Antibody Fv variants against the protein Q0ATU2

A lysine set in a helix, between a glutamate and an aspartate, is the most distinctive residue of the site considered here. It belongs to the target, the protein with UniProt accession Q0ATU2, and the binder is an antibody Fv. All structures and binding effects described below are computed predictions, and none should be taken as an experimental finding.

Target sequence: MLDKKARIRTSREYRNVFEKGKRLSGRFLIIYYVENALDNNRFGFITNKKIGMAVIRNRIKRQLRAIVREYQGQVKNKHDIVLVARAGIGKSSFEGMEKDYIAIMKKAGLFARNANKID

Starting design: VH: EVQLVESGGGLVQPGGSLRLSCAASGFTVSDNFMNWVRQAPGKGLEWVSIIARRGSTEYADWAKGRFTISRDNSKNTLYLQMNSLRAEDTAVYYCAREEWWYYFDYWGQGTLVTVSS VL: AYDMTQSPSTLSASVGDRVTITCQASQSIDSWLAWYQQKPGKAPKLLIHDASSLESGVPSRFKGSGSGTEFTLTISSLQPDDFATYYCQQWGLYSGEAATFGGGTKVEIK

Residues are numbered sequentially along each chain, without an antibody numbering scheme. Each step mutates the best design so far, called the baseline, and is compared with it. The first baseline is the starting design, which cannot be placed reliably on the target.

Step 1. VL A99V is predicted to be damaging. The mutation puts a small, branched hydrophobic side chain into CDR-L3. Neither version has a dependable binding geometry, so contacts cannot explain the decline, and alanine stays.

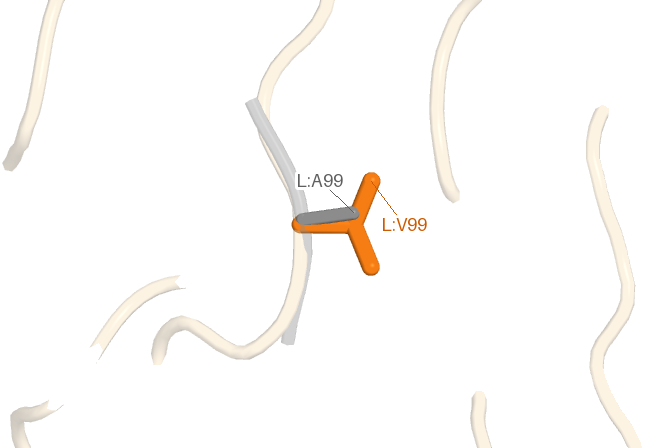
VL A99V, with the old binder laid onto the new pose, the old side chain gray and the new one orange; target residues, blue when drawn, are too distant to appear. Each close-up shows one of several predicted models, with close polar atoms joined by dashes; the text goes by what most predictions agree on, which may be fewer bonds.

Step 2. VL A99W is predicted to be damaging as well. The large indole offers far more surface than a methyl group, yet the placement of the Fv remains uncertain. Bulk alone appears insufficient here, and the baseline is unchanged.

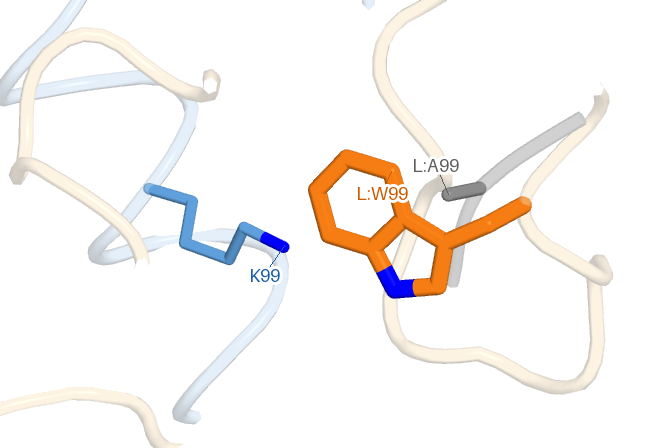
VL A99W beside target Lys99, with the old binder superposed on the new pose.

Step 3. For VL W91D, the predicted effect is damaging. An aromatic residue of CDR-L3 gives way to a short acid, which may sacrifice useful packing surface. With no trustworthy complex before or after, that remains conjecture. The tryptophan is retained.

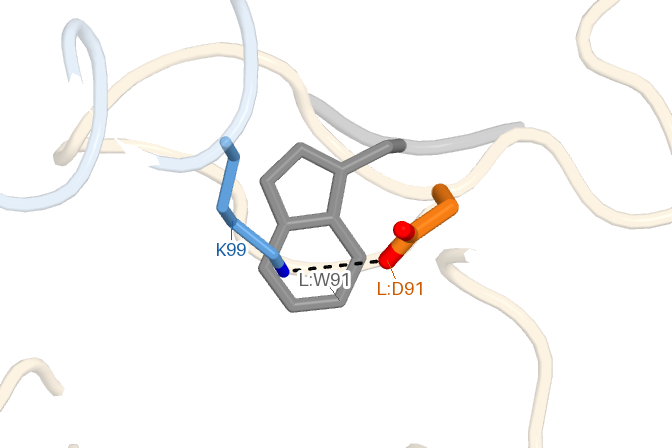
VL W91D and target Lys99, with the old binder overlaid on the new pose.

Step 4. VL A99Y is predicted to be strongly advantageous and becomes the baseline. The Fv now takes a well-defined position, in which VL Tyr99 forms a hydrogen bond with the helical lysine, target Lys99. Since valine and tryptophan both fare worse than alanine, the benefit plausibly comes from a hydroxyl held out on a ring of suitable size.

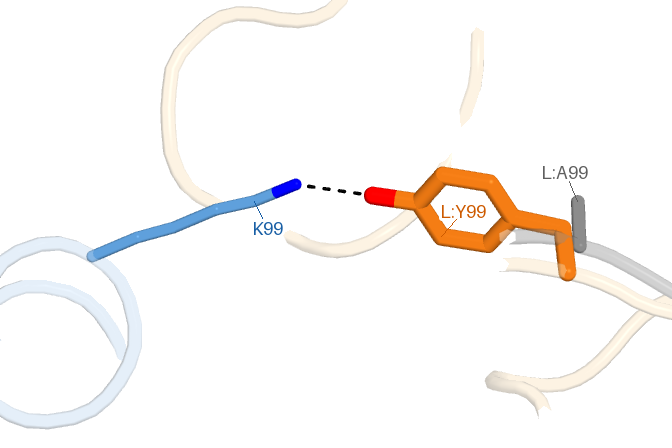
VL A99Y shown with target Lys99.

Step 5. VL S31D, in CDR-L1, is predicted to be severely damaging. The serine hydrogen-bonds to target Lys107, whereas the aspartate variant has no reliable placement. An acid might seem a natural partner for lysine, but VL Asp30 is adjacent, and crowding of negative charge may outweigh the attraction. Serine is kept.

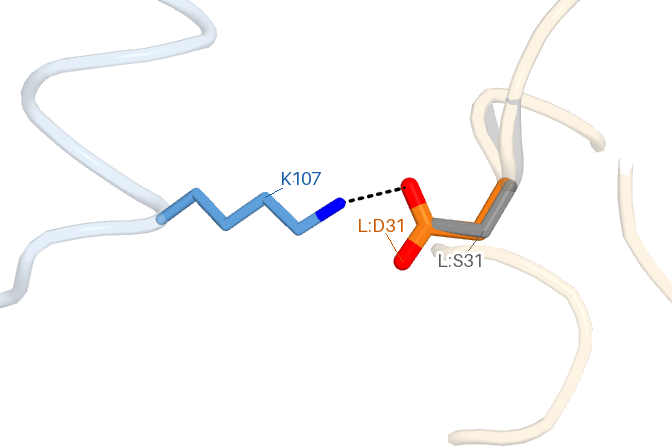
VL S31D and target Lys107, with the old binder superposed on the new pose.

Step 6. With VH A52D, in CDR-H2, the prediction is again severely damaging. The alanine rests against target Glu95, and after the mutation the complex is no longer well defined. Repulsion between the two carboxylates is a likely cause. The baseline stands.

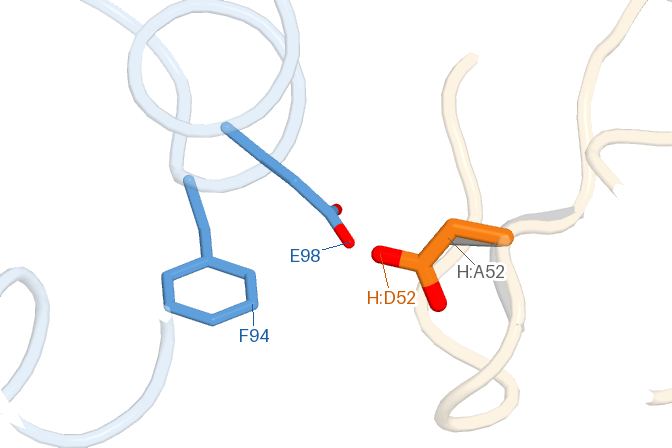
VH A52D with target Phe94 and Glu98, the old binder being laid onto the new pose.

Step 7. VH A52W is predicted to be damaging and is not kept. The indole extends the packing from target Glu95 to Gly96 and Lys99, and VH Arg53 gains a salt bridge with target Asp119. However, VH Asp31 also approaches that acid, VH Trp100 loses its packing against target Glu98 and Ile118, and VL Trp32 leaves target Ile104. The large ring seems to fit only at a cost to other loops.

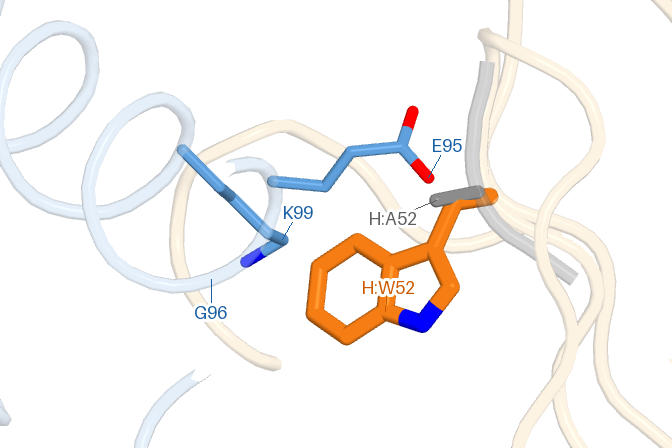
VH A52W with target Glu95, Gly96 and Lys99.

Step 8. VH A52Y is predicted to be advantageous and is carried forward. Like tryptophan, tyrosine covers target Glu95, Gly96 and Lys99, where alanine reaches only the glutamate. Elsewhere, VH Glu58 gains a salt bridge with target Arg27, VH Trp100 trades target Glu98 for Lys106, and VH Tyr102 stops packing against target Lys99. The smaller ring may cover this stretch of helix while letting the surrounding loops settle more favorably.

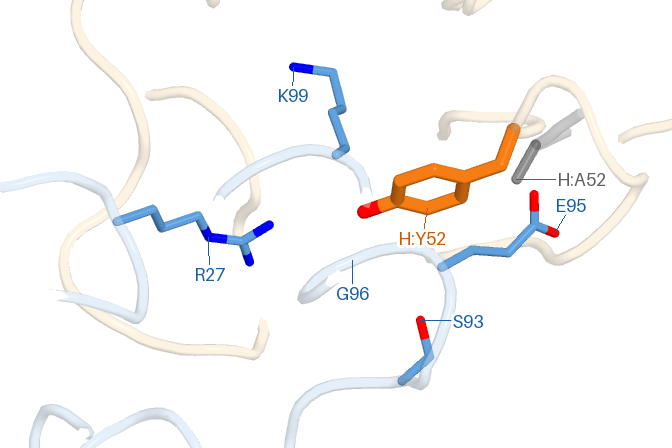
VH A52Y among target Arg27, Ser93, Glu95, Gly96 and Lys99.

Step 9. In CDR-H3, VH Y102D is predicted to be severely damaging. The tyrosine lies against target Arg27 and Asp100 and hydrogen-bonds to the latter, while the mutant cannot be positioned with confidence. Aspartate removes the ring and probably presents an acid to an acid. Tyrosine remains.

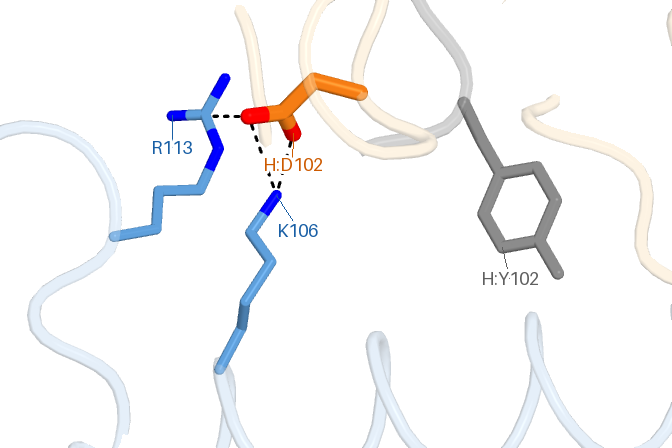
VH Y102D with target Lys106 and Arg113, the old binder being overlaid on the new pose.

Step 10. VL G92P is predicted to be tolerated, with an essentially neutral effect that leaves the baseline in place. This CDR-L3 glycine only grazes target Arg27, and proline makes no consistent contact. VH Tyr102 gains packing against target Ala103, and VL Trp32 against target Gly26, without net benefit. The flexibility of glycine thus appears dispensable.

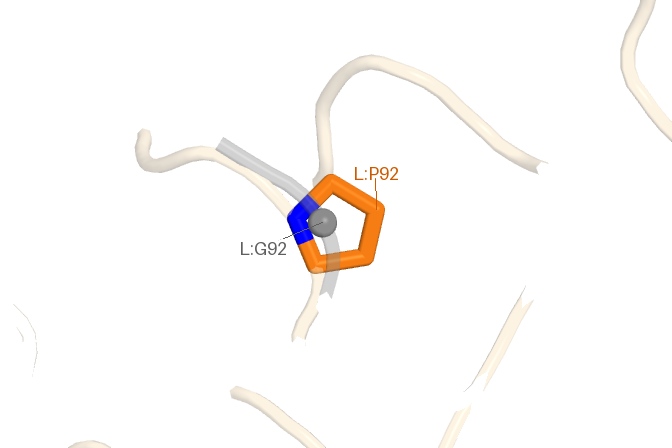
VL G92P, with no target residue near enough to be drawn.

Step 11. The mutation VL G92D is predicted to be slightly advantageous and joins the baseline. The glancing contact with target Arg27 becomes a backbone hydrogen bond. In CDR-H3, VH Glu99 gains a backbone hydrogen bond to target Lys99, VH Tyr102 packs against that lysine again, and VH Trp101 meets target Ala103. The aspartate forms no salt bridge, so the small gain may reflect better seating of the loops.

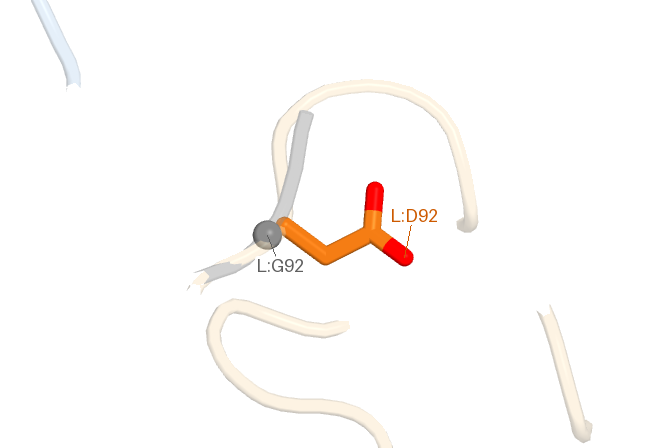
VL G92D, with no target residue within drawing distance.

Step 12. VH Y102F is predicted to be severely damaging and is set aside. Only a hydroxyl is removed, but the hydrogen bond to target Asp100 goes with it, and the Fv adopts a different pose. The ring leaves target Arg27 and Asp100 to lie against Lys99, Ile102 and Ala103. Together with step 9, this suggests that the tyrosine's hydrogen bond helps fix the orientation of the binder.

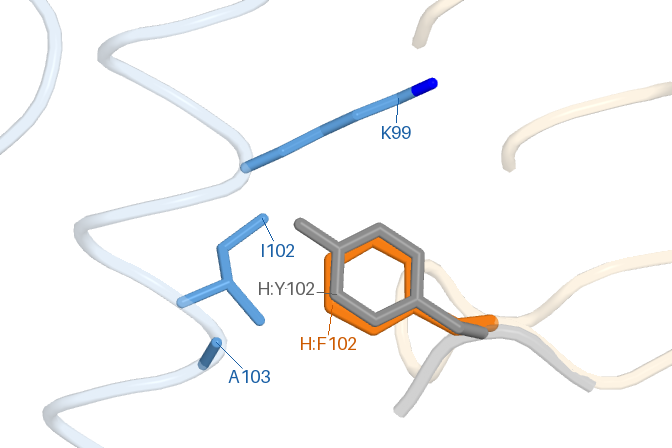
VH Y102F with target Lys99, Ile102 and Ala103.

Step 13. VL W32I has a damaging predicted effect. The CDR-L1 tryptophan hydrogen-bonds to the backbone of target Ser25 and packs against Ala103 and Lys107, whereas isoleucine touches only target Gly26. The hydrogen bonds from VL Ser31 to target Lys107 and from VL Asp92 to target Arg27 also disappear, although CDR-H3 gains some packing. Isoleucine presumably lacks the reach and the donor group to span strand and helix, and tryptophan is retained.

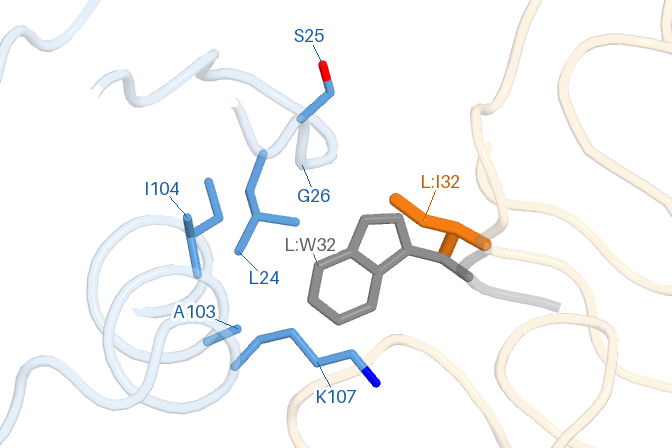
VL W32I among target Leu24, Ser25, Gly26, Ala103, Ile104 and Lys107.

Step 14. VH Y52E is predicted to be severely damaging. The glutamate still touches target Glu95 and hydrogen-bonds to the backbone of Gly96, but it brings like charges together and gives up the packing against target Lys99. Backbone hydrogen bonds are lost between VH Gly55 and target Glu95, and from VH Glu99 and Trp100 to target Lys99. New salt bridges from VH Arg53 and Arg54 do not compensate. As in step 6, an acid seems ill suited here, and tyrosine stays.

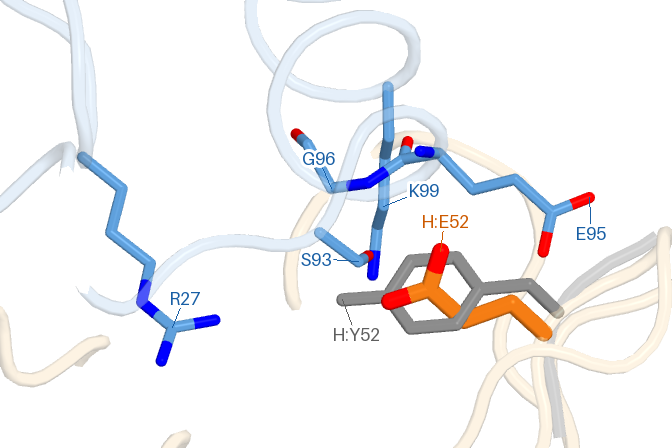
VH Y52E among target Arg27, Ser93, Glu95, Gly96 and Lys99.

The best design of the series is VL A99Y + VH A52Y + VL G92D. It is predicted to be far better than the starting design, and its interface is modelled with confidence.

Final design: VH: EVQLVESGGGLVQPGGSLRLSCAASGFTVSDNFMNWVRQAPGKGLEWVSIIYRRGSTEYADWAKGRFTISRDNSKNTLYLQMNSLRAEDTAVYYCAREEWWYYFDYWGQGTLVTVSS VL: AYDMTQSPSTLSASVGDRVTITCQASQSIDSWLAWYQQKPGKAPKLLIHDASSLESGVPSRFKGSGSGTEFTLTISSLQPDDFATYYCQQWDLYSGEAYTFGGGTKVEIK

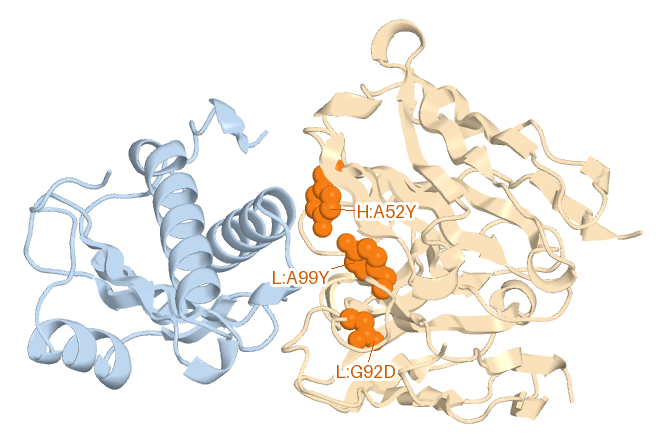
The whole final complex, with the target pale blue, the binder pale orange and the side chains that differ from the start as orange spheres.

The predictions favor a binder that surrounds target Lys99, with a salt bridge from VH Glu98 and aromatic packing from VH Phe33, Tyr52, Trp100 and Tyr102. Complementary charges flank this center: VH Arg54 pairs with target Glu70 and Glu98, VH Glu58 with target Arg27, and VL Asp50 with target Lys107, though none of these pairs is tested by mutation.

Among the residues tried, tyrosine is preferred at VH 52, apparently for a moderately sized ring, and at VH 102, apparently for its bond to target Asp100. It is also preferred at VL 99, although its hydrogen bond from step 4 is not among the final contacts. In VL, the predictions further favor Ser31, Trp32 and Trp91, with a slight preference for Asp92. They disfavor acids at VH 52, VH 102, VL 31 and VL 91, tryptophan at VH 52, valine or tryptophan at VL 99, and purely hydrophobic replacements for the hydrogen-bonding rings of VH Tyr102 and VL Trp32.